# Mutational analysis of a minibinder against a cytoplasmic protein from Bacteroidia

The target, a cytoplasmic protein from Bacteroidia or possibly one domain of it, has the sequence: MNDLIPIKVECHSGYKADEYPTSFYWDKVRFDIKEIQDRWYQGDRNPDWPPANYFKVITTKNQHFLLKHDVKTDRWYLVVKGERLNLQV

The starting design is a minibinder of 72 residues: DLVEADAEMLEAERLSDRRARFRFRADGREYTVVAEADEDINIYVIRVDGYRVYILLNADGSVAIFRAERRR

Co-folded model of the target and the binder:
């Protein structure tokens, strides 16, 4: 199950649908994006799932993130897959 | 609703490229956890004792982000 972490995203304003993220902030830490490896759109084929754009990005520090943009609310999130290997010692 | 917990990272040790051991305190209790990050995303997510903890490590193994949350 995925967690969504609210973030603030700065975008390059392109022509029409050419907008893409260039940086984001999580917990007041700024991340600069050097590469967008993949992007895709999730349409509204299920009324319970609002439409969203997804971006797989690499930061200038070589960190990999998955960003989600909720198109209707214009809110951005980090998508985090919960890791199940979680042993309390 | 999730609220931020009073938490402190005490020790972080990278075990492999995507596995690490963390010792941290949350609301006065200590926890030691071995966790594995997703292969495509460099974030550790820990769920222990009602907390949800997010950790990002720098390349050198130091902690870049540590945030613990719990339900109110």
């Amino acid at each position: 199950m995925n967690d969504l972490i609210p973030i603030k995203v700065e975008c390059h304003s392109g022509y029409k649908a050419d907008e893409y993220p260039t940086s984001f902030y999580w917990d007041k830490v700024r991340f600069d994006i050097k590469e967008i490896q993949d992007r895709w759109y999730q349409g509204d084929r299920n009324p319970d799932w609002p439409p969203a754009n997804y971006f797989k990005v690499i930061t200038t520090k070589n960190q990999h993130f998955l960003l989600k943009h909720d198109v209707k609310t214009d809110r951005w999130y980090l998508v985090v897959k919960g890791e199940r290997l979680n042993l309390q010692v | 609703d999730l609220v931020e917990a009073d938490a402190e990272m005490l020790e972080a040790e990278r075990l492999s490229d995507r596995r690490a051991r963390f010792r941290f305190r949350a609301d006065g209790r200590e926890y030691t956890v071995v966790a594995e990050a997703d292969e495509d995303i460099n974030i550790y997510v820990i769920r222990v004792d009602g907390y949800r903890v997010y950790i990002l490590l720098n390349a050198d193994g130091s902690v870049a982000i540590f945030r613990a949350e719990r339900r109110r």

The site combines a surface of β-strands with the target's C-terminal tail. On the strands lie Trp26, Val29, Phe31, Phe65 and Val80, with the charged Asp3, Asp27 and Lys81 nearby. The binder's fourth strand runs alongside the tail, from target Leu85 to Val89, while the following loop and strands cover the rest of the site.

All structures and changes in binding described here come from prediction, not experiment. Each trial makes one mutation in the working design, the best found up to that point, and is compared with it.

## Trial 1: Asp38→His

Asp38→His is computed to be unfavorable. Binder Asp38 sits in a loop and rests against target Lys81, but with histidine there the model cannot place the binder reliably. A carboxylate suits the neighborhood of a lysine, so losing the negative charge may be the cost, although the bulkier ring could also contribute. Aspartate stays.

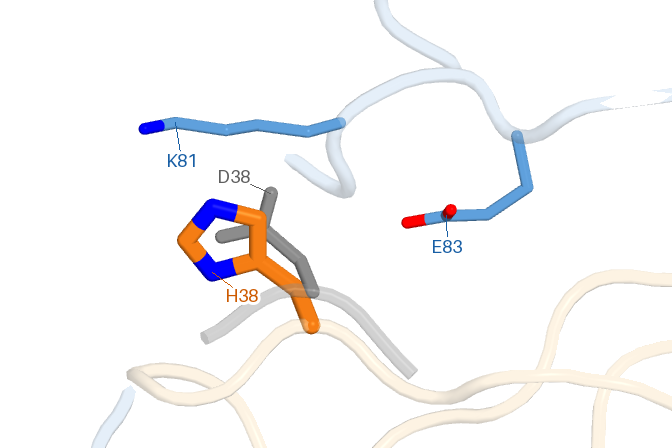
Asp38→His near target Lys81 and Glu83, with the old side chain in gray, the new one in orange and target residues in blue. Here and below, any dashes link polar atoms that lie close in one sampled model; the discussion ignores those that don't recur across predictions.

## Trial 2: Glu36→Tyr

With Glu36→Tyr, computed binding is essentially unchanged. Glu36, on the binder's fourth strand, packs against target Leu85 and shares a backbone hydrogen bond with it. Tyrosine only grazes Arg84 and Leu85, and binder Val48 loses contact with target Gln88. These tail contacts appear to count for little, and the mutation is not kept.

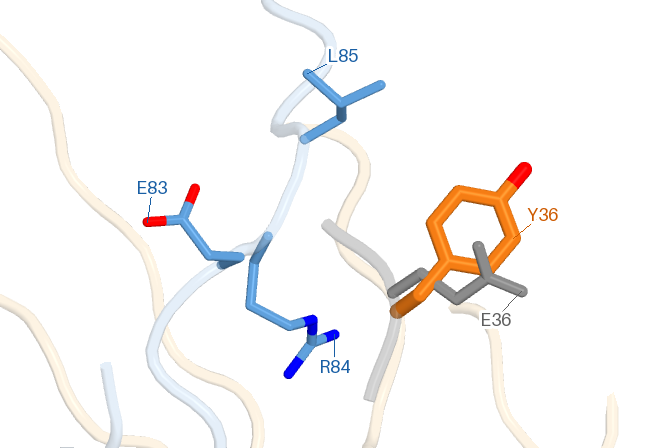
Glu36→Tyr beside target Glu83, Arg84 and Leu85.

## Trial 3: Tyr54→Phe

Tyr54→Phe is computed to be neutral. On the binder's sixth strand, Tyr54 hydrogen-bonds to target Asp3 and lies against Ile5 and Trp26. Phenylalanine lacks the hydroxyl and loses that bond, but its ring touches all three residues. Binder Leu56 gains contact with Trp26, while Arg52 stops packing against Asp3. The hydroxyl seems dispensable, though with nothing gained the tyrosine remains.

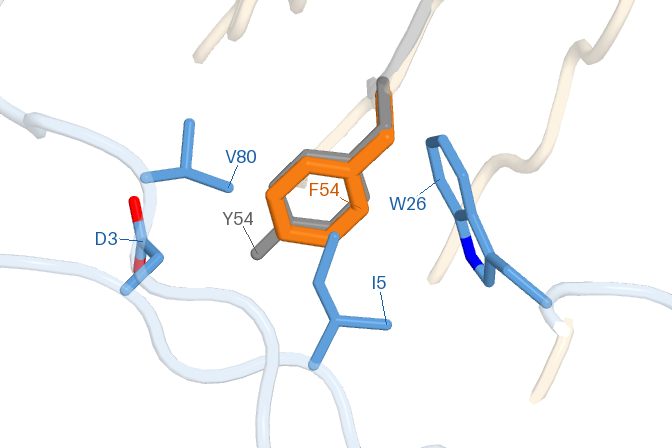
Tyr54→Phe with target Asp3, Ile5, Trp26 and Val80.

## Trial 4: Ile65→Glu

After Ile65→Glu the design is less likely to bind, by the model. Ile65, on the binder's seventh strand, nestles among target Trp26, Asp27, Val29 and Phe31. The glutamate variant has no well-defined bound position. A carboxylate is probably a poor match for a largely nonpolar patch whose one charged residue is also negative. The mutation is discarded.

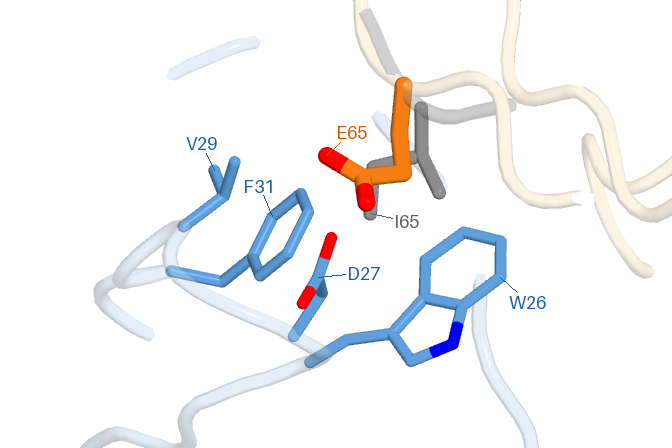
Ile65→Glu among target Trp26, Asp27, Val29 and Phe31.

## Trial 5: Glu36→His

Glu36→His leaves computed binding about where it was. The backbone bond and packing that glutamate makes with target Leu85 give way to a faint contact with Arg84, and binder Val33 no longer meets target Asn86. As with tyrosine, the acidic side chain can apparently be exchanged for a ring at little cost. The working design keeps Glu36.

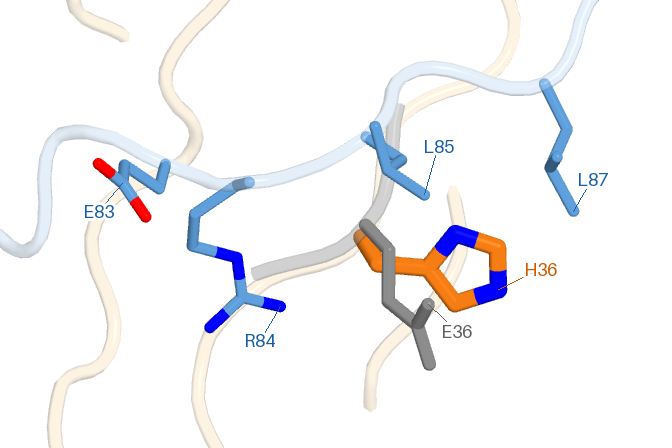
Glu36→His near target Glu83, Arg84, Leu85 and Leu87.

## Trial 6: Tyr54→Ser

Tyr54→Ser makes no appreciable difference to computed binding. Serine still touches target Trp26 but gives up Ile5 and the hydrogen bond to Asp3. Binder Val33 and Arg52 also lose packing against target Asn86 and Asp3, respectively.

In exchange, binder Leu56 reaches Trp26, Ile41 reaches Phe65, and Asp38 hydrogen-bonds to the backbone of Lys81. These adjustments may offset the missing ring, or the ring may contribute little in the first place. Serine is not adopted.

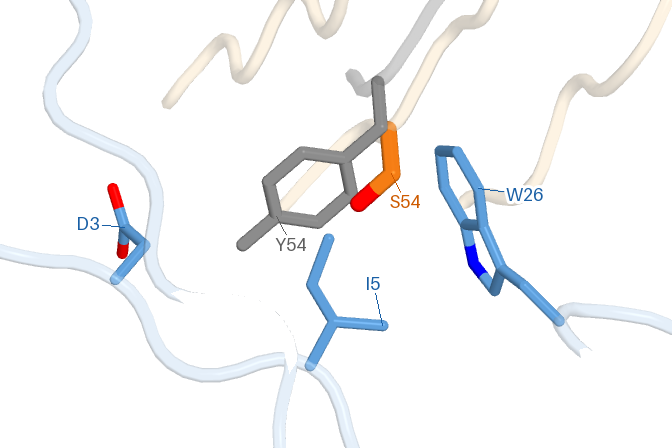
Tyr54→Ser facing target Asp3, Ile5 and Trp26.

## Trial 7: Ile65→Met

Computed binding goes down with Ile65→Met. Where isoleucine fits against target Trp26, Asp27, Val29 and Phe31, methionine leaves the binder's placement uncertain. Since methionine is also nonpolar, charge cannot be the whole explanation at this position. A compact, branched side chain may suit the patch better than a long, flexible one. Ile65 is retained.

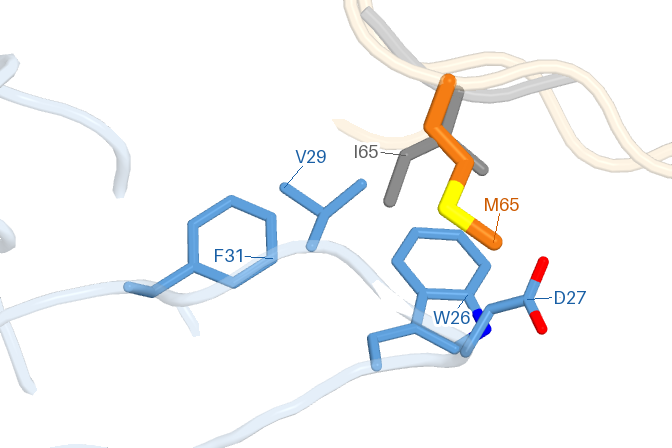
Ile65→Met with target Trp26, Asp27, Val29 and Phe31.

## Trial 8: Thr32→Ile

For Thr32→Ile, computed binding holds roughly level. Thr32, on the binder's fourth strand, makes a backbone hydrogen bond and a packing contact with the target's terminal Val89. Isoleucine has neither and merely brushes Leu87 and Gln88. Chain ends are often mobile, which may explain why releasing this one costs so little. The mutation is set aside.

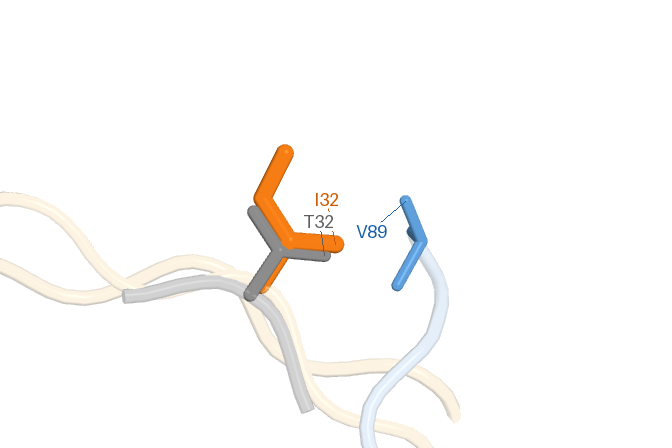
Thr32→Ile next to target Val89.

## Trial 9: Leu56→Ala

Leu56→Ala lowers the likelihood of binding, by the model. From the binder's sixth strand, Leu56 leans on the rings of target Phe31 and Phe65. With alanine, no dependable arrangement of the complex emerges. A methyl group is presumably too short to cover these rings, so the nonpolar surface that leucine buries would be left open. Leucine stays.

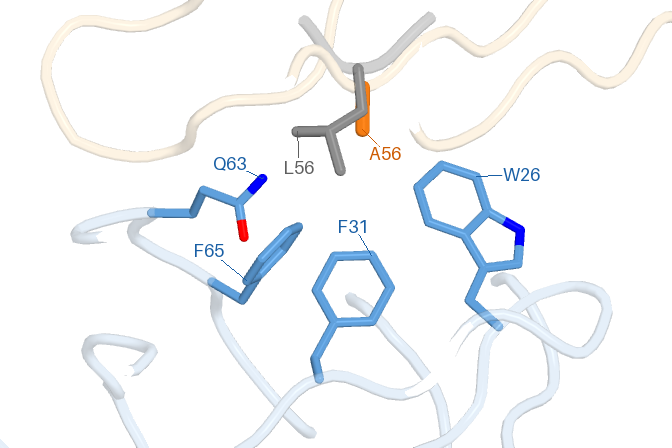
Leu56→Ala near target Trp26, Phe31, Gln63 and Phe65.

## Trial 10: Glu36→Ile

Glu36→Ile is computed to be neither favorable nor unfavorable. Isoleucine loses the backbone bond and close packing with target Leu85, keeping only marginal contact with that residue and Arg84. Tyrosine, histidine and isoleucine differ widely yet fare alike, which suggests that the target asks little of this side chain. The working design is unchanged.

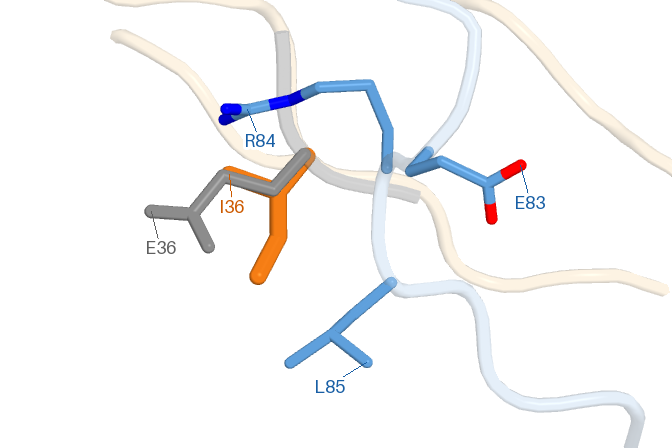
Glu36→Ile alongside target Glu83, Arg84 and Leu85.

## Trial 11: Leu56→Gly

With Leu56→Gly, computed binding falls sharply. The side chain that covered target Phe31 and Phe65 is gone entirely, and the model again cannot settle on a bound position. The penalty exceeds that of alanine, consistent with a need for nonpolar bulk here. Glycine's flexibility may also weaken the binder's own strand. The mutation is rejected.

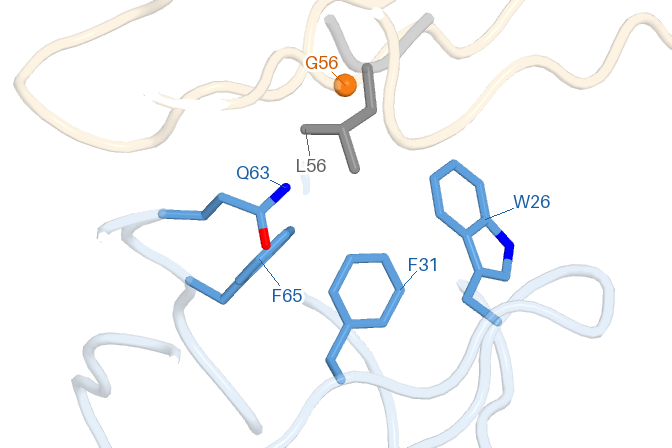
Leu56→Gly with target Trp26, Phe31, Gln63 and Phe65.

## Trial 12: Val34→Ile

Val34→Ile has little effect on computed binding. Val34, on the binder's fourth strand, pairs through its backbone with target Leu87, whereas isoleucine only skims Asn86 and Leu87. Binder Val33 and Val48 lose their contacts with Asn86 and Gln88, and Arg47 gains a hydrogen bond to the backbone of target Gly82. The tail again seems able to shift without much consequence, and valine is kept.

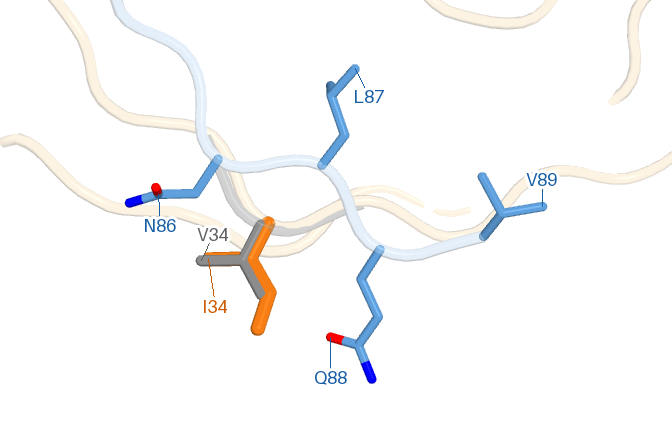
Val34→Ile along target Asn86, Leu87, Gln88 and Val89.

## Trial 13: Ile41→Thr

Ile41→Thr is computed to be favorable. In the binder loop after the fourth strand, Ile41 rests on target Leu66, while threonine lies against His64 and Phe65 instead. Threonine retains the β-branch but is smaller and more polar, which may let the loop sit more comfortably along this target strand.

The gain comes even though binder Glu4 now approaches the like-charged target Asp27. Thr41 enters the working design.

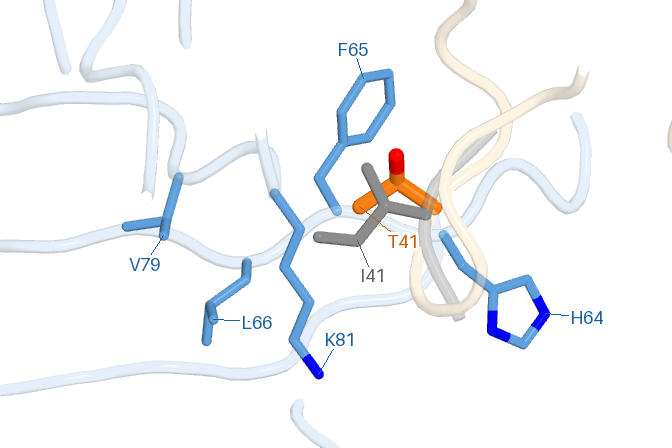
Ile41→Thr near target His64, Phe65, Leu66, Val79 and Lys81.

## Trial 14: Ile65→Leu

Ile65→Leu makes the new working design less likely to bind, by the model. Leucine keeps contact with target Trp26 and Val29 but loses Asp27 and Phe31. The two side chains are isomers, so the difference points to shape. Isoleucine branches closer to the backbone, which favors a strand and seems to spread it better across this patch. Ile65 remains.

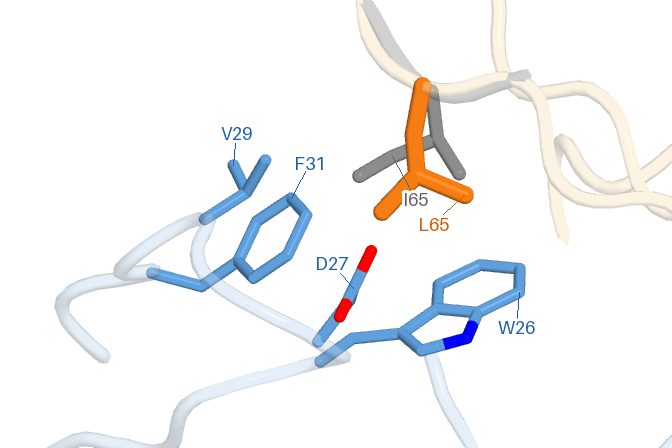
Ile65→Leu against target Trp26, Asp27, Val29 and Phe31.

## Trial 15: Ala35→His

Ala35→His is computed to be unfavorable. Ala35, on the binder's fourth strand, has only a glancing contact with target Leu85, and histidine forms a new hydrogen bond to Glu83. The contacts do not explain the decline. An exposed hydrogen bond competes with water, however, and need not repay the cost of accommodating a larger side chain. Alanine is retained.

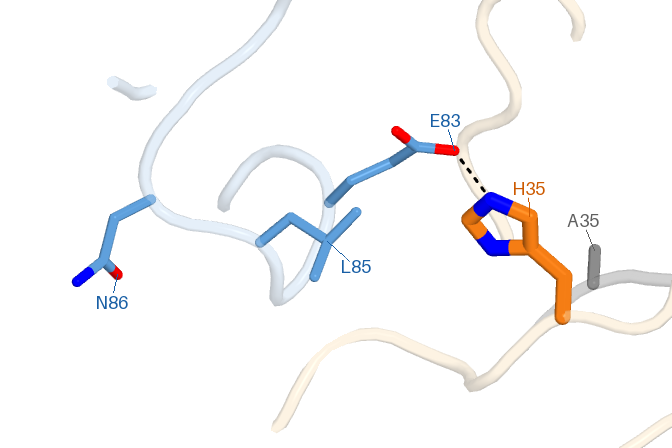
Ala35→His beside target Glu83, Leu85 and Asn86.

## Trial 16: Asn42→Asp

Computed binding goes up substantially with Asn42→Asp. In the working design, binder Asn42, the loop neighbor of Thr41, hydrogen-bonds to the backbone of target His64. Aspartate keeps such a bond, packs against His64 and restores the backbone-to-backbone bond seen in the starting design. Thr41 also gains contact with target Leu66, and binder Glu4 is no longer close to target Asp27.

The two side chains are nearly the same size, so the benefit plausibly comes from the carboxylate, a strong hydrogen-bond acceptor that may seat the loop more firmly. Asp42 joins Thr41 in the working design.

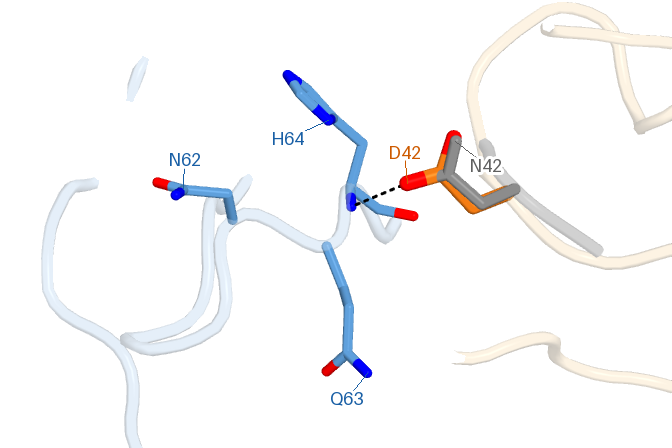
Asn42→Asp near target Asn62, Gln63 and His64.

## Trial 17: Ile65→Gly

After Ile65→Gly the design is far less likely to bind, by the model. Of isoleucine's contacts with target Trp26, Asp27, Val29 and Phe31, only a trace with Trp26 survives. The loop is affected too, as binder Thr41 loses packing against Leu66 and Asp42 against His64, although Ile46 gains contact with target Asn86. Emptying this position appears to loosen the interface well beyond the patch itself. The mutation is not kept.

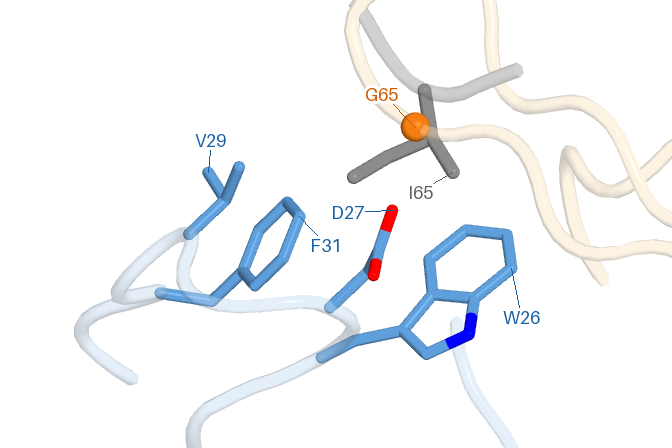
Ile65→Gly facing target Trp26, Asp27, Val29 and Phe31.

## The resulting design

The best design carries Ile41→Thr and Asn42→Asp: DLVEADAEMLEAERLSDRRARFRFRADGREYTVVAEADEDTDIYVIRVDGYRVYILLNADGSVAIFRAERRR

Its interface is predicted with confidence, and its computed binding is far better than that of the starting design. Binder Glu39 and Asp40 now form salt bridges with target Lys81, and Glu36 forms one with Arg84, although no trial isolates their contribution in this design.

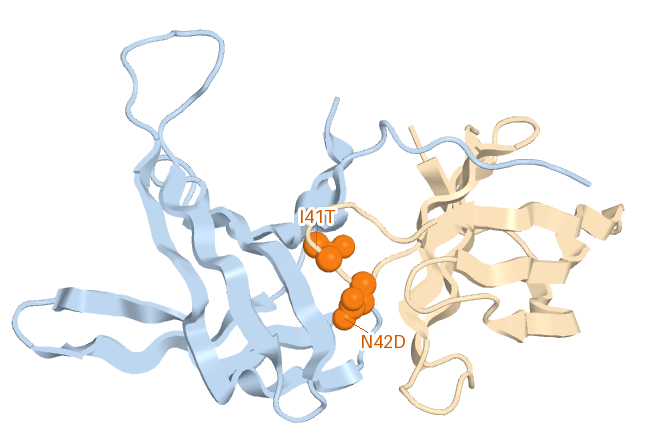
The whole final complex, with the target in pale blue, the binder in pale orange and the mutated side chains Thr41 and Asp42 as orange spheres.

## What the target asks of a binder

The predictions favor well-fitted nonpolar side chains over the target's aromatic residues. Binder position 65 is best served by isoleucine, which spans Trp26, Asp27, Val29 and Phe31, and position 56 by leucine, which covers Phe31 and Phe65. Binder Ile43 also lies on this surface, and Arg47, Arg52 and Arg67 pair with target Asp3 or Asp27, but these positions are untested.

In the binder loop, the model prefers small polar or acidic residues: aspartate at 38 beside Lys81, threonine at 41 against Phe65 and Leu66, and aspartate at 42 bonded to the backbone of His64. Binder positions 32, 34 and 36 along the tail, and position 54, tolerate the replacements tried without benefiting from them.

The changes to avoid, by the model, are shortening Leu56, placing histidine at 35 or 38, and replacing Ile65, even with leucine or methionine. Glycine at 56 or 65 carries the largest predicted penalties.